The site on PqqD, a bacterial peptide chaperone for pyrroloquinoline quinone biosynthesis, posed a problem of charge. Its largely helical surface was crowded with carboxylates, interspersed with hydrophobic side chains and bordered by a loop. A binder had to cover the greasy patches without stripping water from acidic groups and leaving them unpartnered.

The starting binder was a 116-residue nanobody. Every structure and binding outcome here was a computational prediction, and none was measured.

Target sequence: MPDTSATWRPRLASKARLRWDNVEKRHMLVFPEAALLLNETAAEILKLCDGERTVEEIVNTLAHQFVGTDRTLMAEEVMDLLTRIRTRGLLET

Starting nanobody: EVQLVESGGGLVQAGGSLRLFCAASGFSFSDYAMAWLRQAPGKRREWVALIFVSGNTRYADSVKDRFTISRDNAKNTVSLQMNSLKPEDTAIYFCARVQFGRVILWGQGTQVTVSS

A model of the two together, with the target as the first chain:
Amino acid sequence: MPDTSATWRPRLASKARLRWDNVEKRHMLVFPEAALLLNETAAEILKLCDGERTVEEIVNTLAHQFVGTDRTLMAEEVMDLLTRIRTRGLLET
Amino acid sequence: EVQLVESGGGLVQAGGSLRLFCAASGFSFSDYAMAWLRQAPGKRREWVALIFVSGNTRYADSVKDRFTISRDNAKNTVSLQMNSLKPEDTAIYFCARVQFGRVILWGQGTQVTVSS
Repeated sequence: MPDTSATWRPRLASKARLRWDNVEKRHMLVFPEAALLLNETAAEILKLCDGERTVEEIVNTLAHQFVGTDRTLMAEEVMDLLTRIRTRGLLET
Repeated sequence: EVQLVESGGGLVQAGGSLRLFCAASGFSFSDYAMAWLRQAPGKRREWVALIFVSGNTRYADSVKDRFTISRDNAKNTVSLQMNSLKPEDTAIYFCARVQFGRVILWGQGTQVTVSS
């Protein structure tokens, strides 16, 4: 069963939380062992990872929010991030 | 003092090779996708190659298999190896920082001229 933008509904792992860090002025993904500083792109993507939206729906939401973007390249950026976060074990399977 | 500075352009014969370099400063380089774009005289600026945070790459069809984008996060550089150059590759080449498929910063450009 392939993971595609139309079928995959990413959800952050229960151990991971998005937090704002007032010192670095950046969002972080916090889990028991560490925290990852996120750029603004990563933070916006992960806010939408609640298991209710497909990747395609996430991309559509971001395309409306960030007008003037190349939708195909945006989708690739979203998949690039989600794959990296999944490899760290920070998304539900 | 956020900057992207391109170098390595010049005049080269068709079939030849050139390597472009882009030095980045003033921002967290490793956190962003980076790209090369180009603009030929009288044409719109077009993307050429993109390298994601992961290191995965994407190329315009016109340069696929001839150009290679790479990044060195330790040196804050992105480069473009251009092989089998054609006269239609003649353009000003720009290094760019990309966010959501949108160019949000680019340098002044470096001229590449391919003679027949």

Residues are numbered sequentially along each chain, not by an antibody scheme. Each trial was built on and compared with the incumbent, the best design up to that point.

## Trial 1: F29->L and R58->H

With F29->L in CDR1 and R58->H in CDR2, the design ranked about the same and was not kept. Position 29 had no steady target contact either way. Histidine 58 replaced arginine's salt bridge to target E76 with a hydrogen bond and added packing on target L73. Elsewhere, binder D31 lost its salt bridge to target R26, and binder Y32 its hydrogen bond to target E40. Gains and losses may have cancelled.

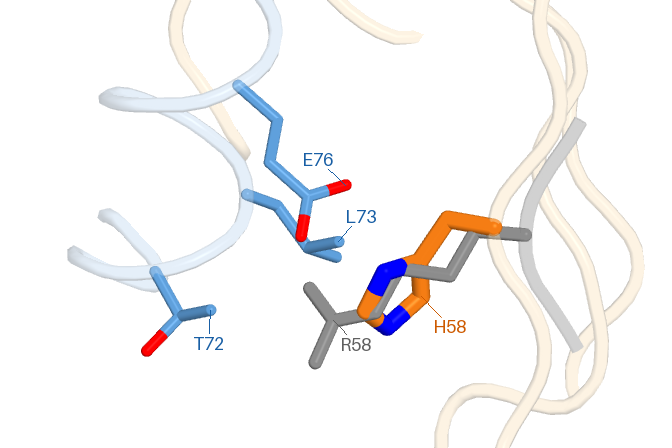
R58->H beside target T72, L73 and E76, with the old side chain gray, the new one orange and target residues blue. Dashes in these pictures mark polar contacts in a single prediction; the discussion ignores those that don't recur across predictions.

## Trial 2: R102->S

The CDR3 swap R102->S was expected to reduce affinity and was discarded. Arginine had packed against T69 in the target's loop, whereas the serine variant could not be placed reliably. Serine probably lacked the reach, and it also removed a positive charge near an acidic surface.

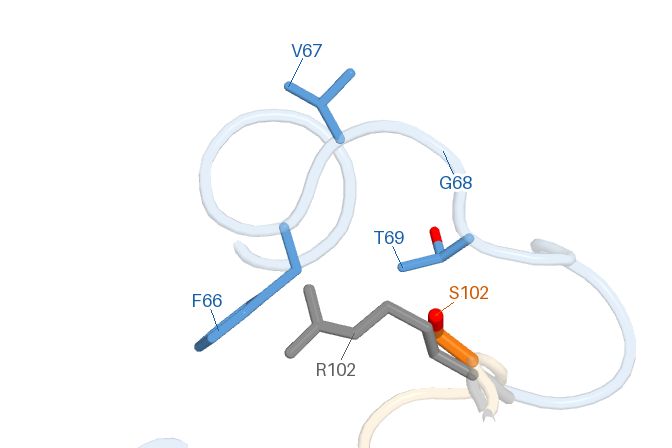
R102->S with target F66, V67, G68 and T69.

## Trial 3: F100->V

F100->V, also in CDR3, ranked far worse. The phenylalanine had nestled among target T41, E44, L62, F66 and M74, while its backbone hydrogen-bonded to target E77. With valine, the model found no convincing binding arrangement. A short, branched side chain presumably could not fill the space occupied by the ring.

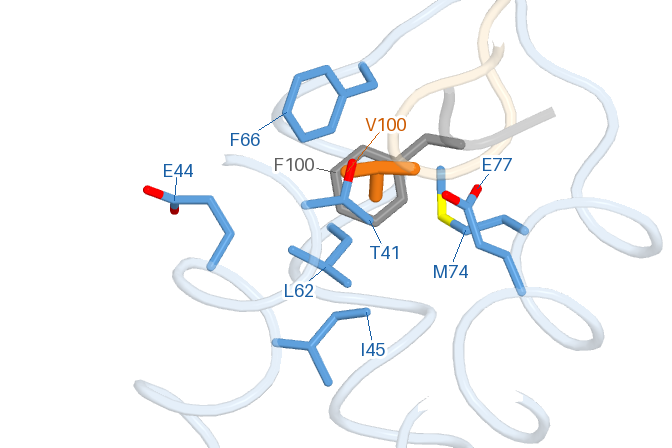
F100->V among target T41, E44, L62, F66, M74 and E77.

## Trial 4: G101->R

A large drop in predicted affinity followed G101->R in CDR3. Glycine's backbone had hydrogen-bonded to the backbone of target D70 and to target E77. The arginine variant's placement was uncertain, despite the apparent charge match. So close an approach probably left no room for a side chain, or required backbone angles that favor glycine.

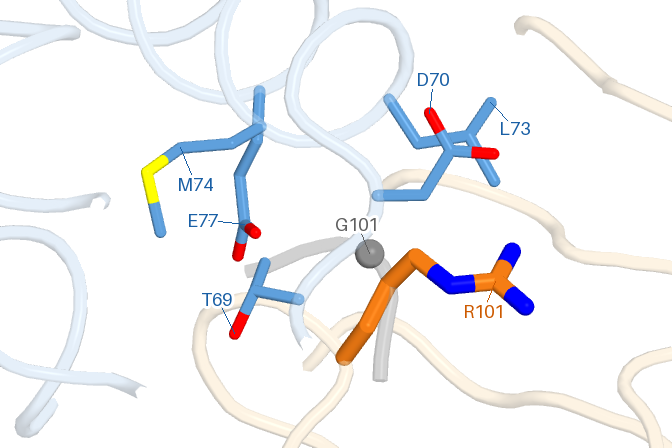
G101->R near target T69, D70, L73, M74 and E77.

## Trial 5: Y32->R and F100->Y

Pairing Y32->R in CDR1 with F100->Y in CDR3 gave a design that ranked worse. Y32 had hydrogen-bonded to target E40, and F100 had filled the pocket beside target F66. Arginine could in principle pair with that glutamate, but no trustworthy complex emerged, and the loss could not be assigned to either swap.

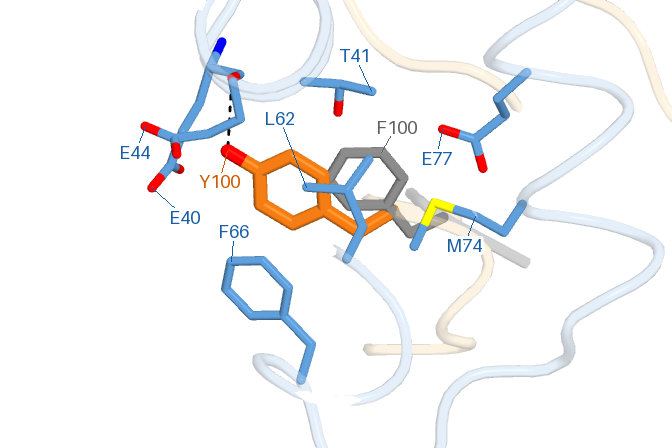
F100->Y among target E40, T41, E44, F66 and M74.

## Trial 6: F100->L and R102->Y

Together, the CDR3 swaps F100->L and R102->Y were expected to reduce affinity. Leucine kept the hydrophobicity but not the flat ring that had met target F66, and tyrosine replaced the charged side chain lying on target T69. The binding geometry was unresolved, and either change could have been responsible.

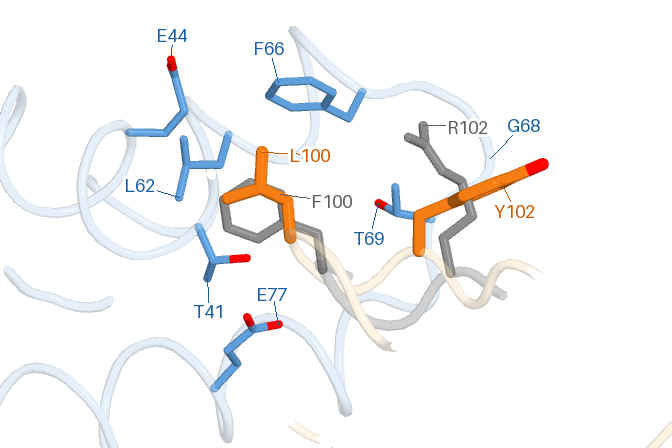
F100->L and R102->Y with target T41, E44, F66, G68 and T69.

## Trial 7: I104->S

I104->S, late in CDR3, ranked far better and became the incumbent. Neither side chain made steady contact with the target, but other contacts shifted. Binder F100 gained a backbone hydrogen bond to target T69, and binder R102 traded its packing on T69 for a hydrogen bond to the backbone of target V67. Binder F52 also picked up target L73. The small, polar serine may have let CDR3 settle more closely against the target's loop.

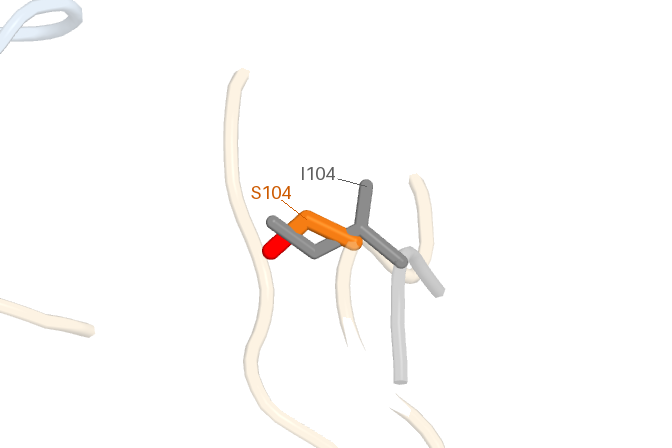
I104->S, with no target residue close enough to be drawn.

## Trial 8: Q99->E and V103->P

The CDR3 pair Q99->E and V103->P was expected to enhance affinity, and both were carried forward. In the incumbent, Q99 had only grazed target E40, T41 and E77. Glutamate put a like charge near E40, hardly an obvious benefit, and position 103 stayed clear of the target. However, binder F100 gained a backbone hydrogen bond to target T41, and binder R102 packed on target G68. Proline might have stiffened the loop in a useful shape, but neither swap was tested alone.

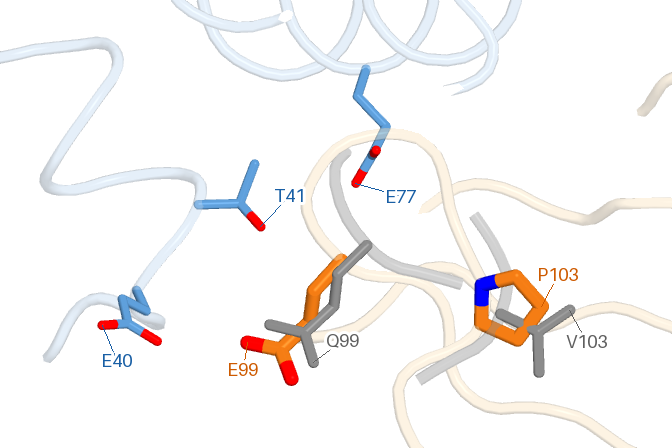
Q99->E and V103->P with target E40, T41 and E77.

## Trial 9: A33->N

With A33->N in CDR1, the design ranked better and took over as incumbent. Alanine had scarcely reached target E77, while asparagine hydrogen-bonded to it. A neutral amide donor plausibly suited a carboxylate partly covered by the binder. Framework W47 also gained a hydrogen bond to target D70, although binder S54 lost its backbone bond to target D80 and binder F100 its packing on target M74.

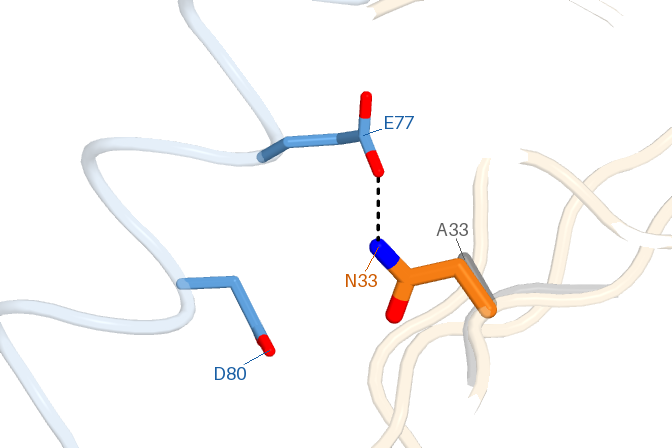
A33->N beside target E77 and D80.

## Trial 10: N33->E

Predicted affinity fell with N33->E at the same CDR1 position, so asparagine stayed. Glutamate still packed on target E77, but replaced a hydrogen bond with negative charge close to both E77 and target D80, which probably repelled it. Binder F100 also lost its backbone bond to E77, while binder S54 regained its own to D80.

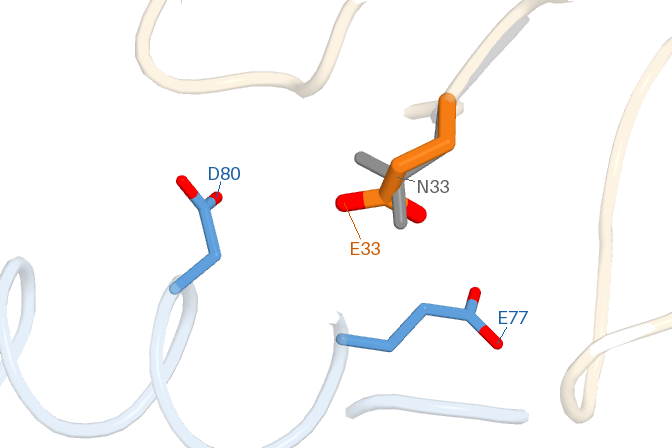
N33->E beside target E77 and D80.

## Trial 11: S104->I

Reverting CDR3 with S104->I ranked far worse. Again the position had no steady target contact. Binder R102 returned to target T69, binder F52 let go of target L73, and binder V98 packed on target E77. This partial reversal of trial 7 supported the inference that position 104 acted through loop conformation, even with the later swaps present.

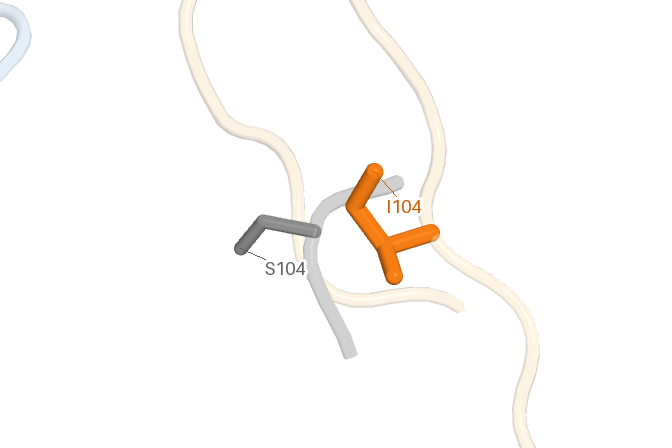
S104->I, with no target residue near enough to appear.

## Trial 12: G101->R

Tried on the current incumbent, G101->R was expected to reduce affinity sharply. In place of glycine's backbone bonds to target D70 and E77, there was again no dependable model of the complex. The intervening changes had apparently made no room for arginine in this part of CDR3.

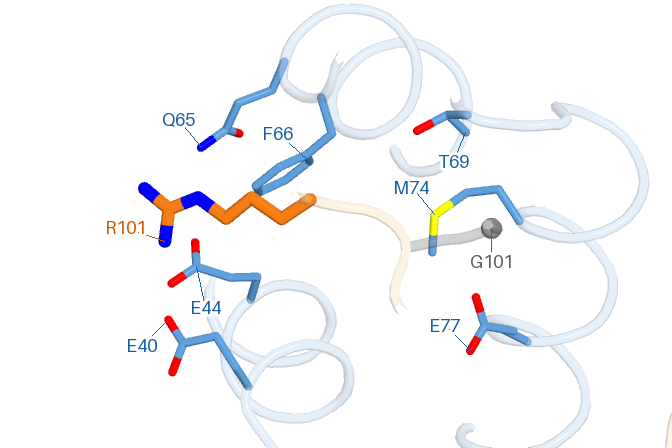
G101->R laid onto the earlier design's pose, with target E40, E44, F66, T69, M74 and E77.

## Trial 13: L50->M

L50->M in CDR2 left the ranking essentially unchanged, and leucine was retained. Both residues packed on target L73, and the longer methionine also reached target E77. Either hydrophobic side chain seemed adequate to cover L73, and the extra contact brought no evident benefit.

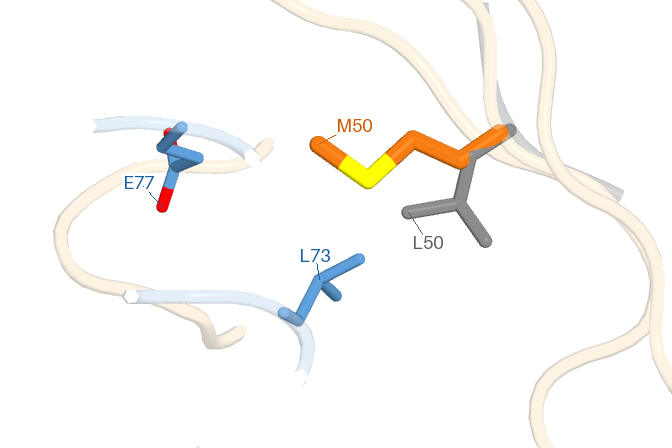
L50->M against target L73 and E77.

## Trial 14: V53->D

The design carrying V53->D in CDR2 ranked far worse. Valine had packed on target R84, whereas aspartate formed a salt bridge with it and a hydrogen bond to target N39. Binder N56 gained a bond to target D80, and binder W47 packed on target T72. Against that, W47 lost target D70, binder Y32 lost N39, and binder F52 lost target L73. The cost of desolvating a carboxylate near D80, together with this rearrangement, may have outweighed the new ion pair.

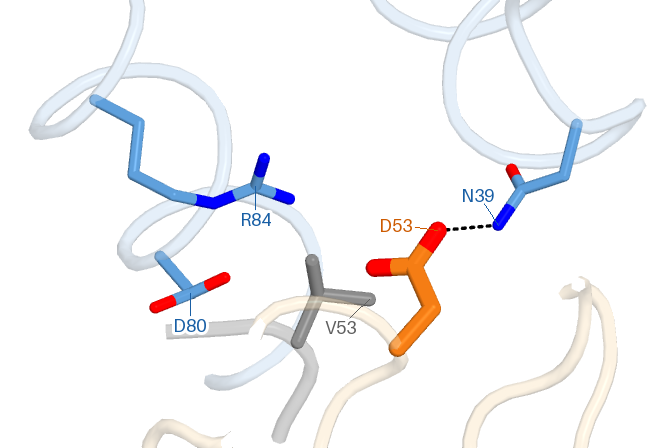
V53->D with target N39, D80 and R84.

## Trial 15: F52->N and R58->Y

Combining F52->N and R58->Y in CDR2 was expected to reduce affinity greatly. F52 had lain across target L73, E76, E77 and D80, but asparagine only brushed D80. Tyrosine 58 kept the packing on E76 without the salt bridge. Binder N33 and W47 lost their hydrogen bonds, and binder S54 its packing on target R84, though binder F100 regained target M74. Losing the ring's broad coverage was a plausible cause, but the swaps were not separated.

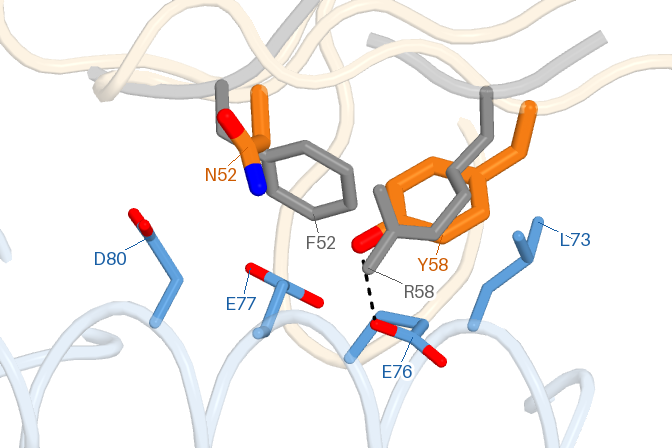
F52->N and R58->Y along target L73, E76, E77 and D80.

## Trial 16: S54->G

S54->G in CDR2 ranked level with the incumbent, which stayed. Serine had hydrogen-bonded to target D80 and packed on target R84. Glycine bonded to D80 through its backbone, perhaps compensating for the missing hydroxyl. Binder W47 lost its bond to target D70, with no clear net penalty.

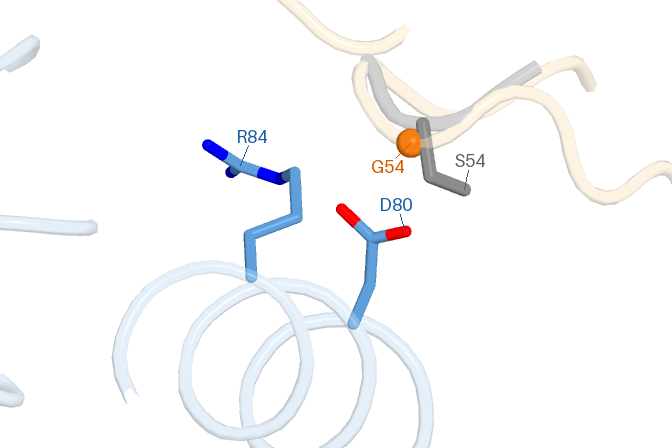
S54->G beside target D80 and R84.

## Trial 17: F100->Y

On its own, the CDR3 swap F100->Y ranked worse. Tyrosine preserved the packing on target E40, T41, E44 and F66 and the backbone bonds to target T41, T69 and E77. It even added packing on target M74 and a hydrogen bond to the backbone of E40. The contacts did not explain the decline, though burying a hydroxyl may have cost more than it returned.

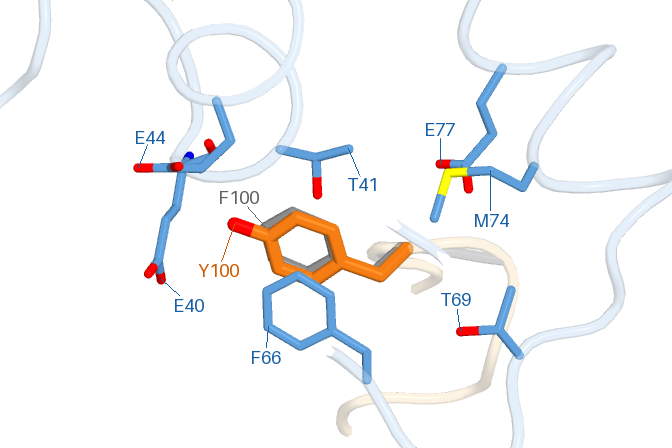
F100->Y among target E40, T41, E44, F66 and M74.

## Trial 18: G101->L

For G101->L in CDR3, the predicted loss of affinity was large. Glycine had bonded through its backbone to target D70 and E77, but the leucine variant could not be positioned with confidence. Since neutral and charged replacements fared alike, bulk or backbone geometry was the likelier obstacle.

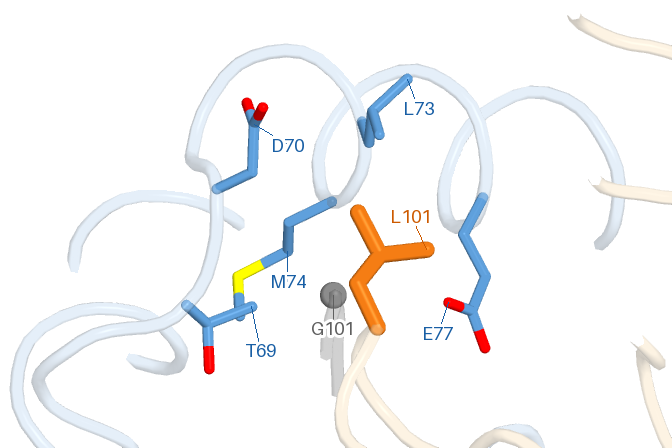
G101->L near target T69, D70, L73, M74 and E77.

## Trial 19: F100->W

Enlarging the CDR3 ring with F100->W ranked worse. Tryptophan reached target L62 and M74, but gave up packing on target E40 and the backbone bond to target T41. Binder W47 lost target D70, and binder R102 lost target G68. The larger ring may have fitted only by displacing the loop.

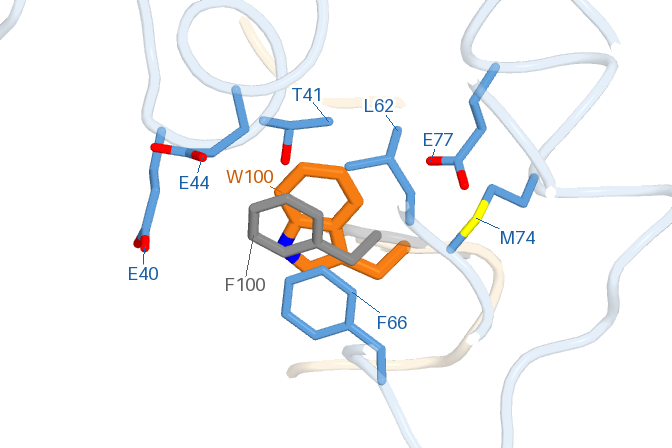
F100->W among target T41, E44, L62, F66 and M74.

## The resulting design

The best design was the incumbent from trial 9, carrying A33->N, Q99->E, V103->P and I104->S. It ranked far better than the start, and its interface was predicted with confidence.

Final nanobody: EVQLVESGGGLVQAGGSLRLFCAASGFSFSDYNMAWLRQAPGKRREWVALIFVSGNTRYADSVKDRFTISRDNAKNTVSLQMNSLKPEDTAIYFCARVEFGRPSLWGQGTQVTVSS

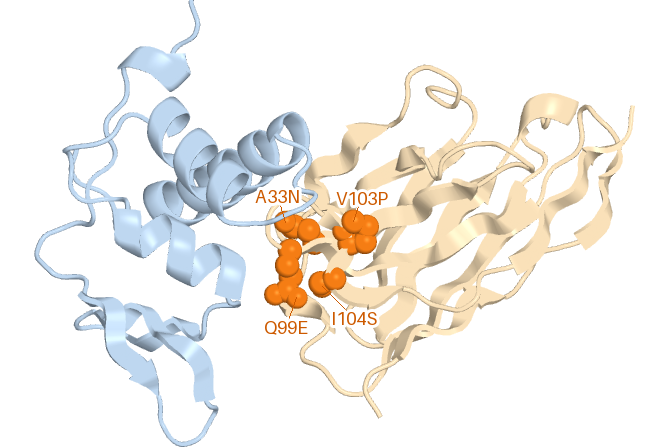
The whole final complex, with the target pale blue, the binder pale orange and side chains that differ from the start as orange spheres.

## What this target wants

The predictions favored an interface centered on CDR3. Binder F100 supplied a plain aromatic ring against target T41, E44 and F66, G101 allowed backbone bonding to target D70 and E77, and R102 reached along target F66 to G68. Behind them, serine at 104 was strongly preferred to isoleucine, while E99 and P103 were supported only as a pair.

Around that center, the models favored a neutral donor at binder 33 for target E77, and valine over aspartate at 53 against target R84. Leucine or methionine served at 50 against target L73, and serine or glycine at 54 beside target D80. F52 and R58 were best left in place along the helix bearing target E76, although their separate contributions remained uncertain.

The predictions argued against bulk at binder 101, a smaller, larger or hydroxylated replacement for F100, serine at 102, and acids at 33 or 53. Extra contacts, even a salt bridge, did not reliably raise predicted affinity when the surrounding fit was disturbed.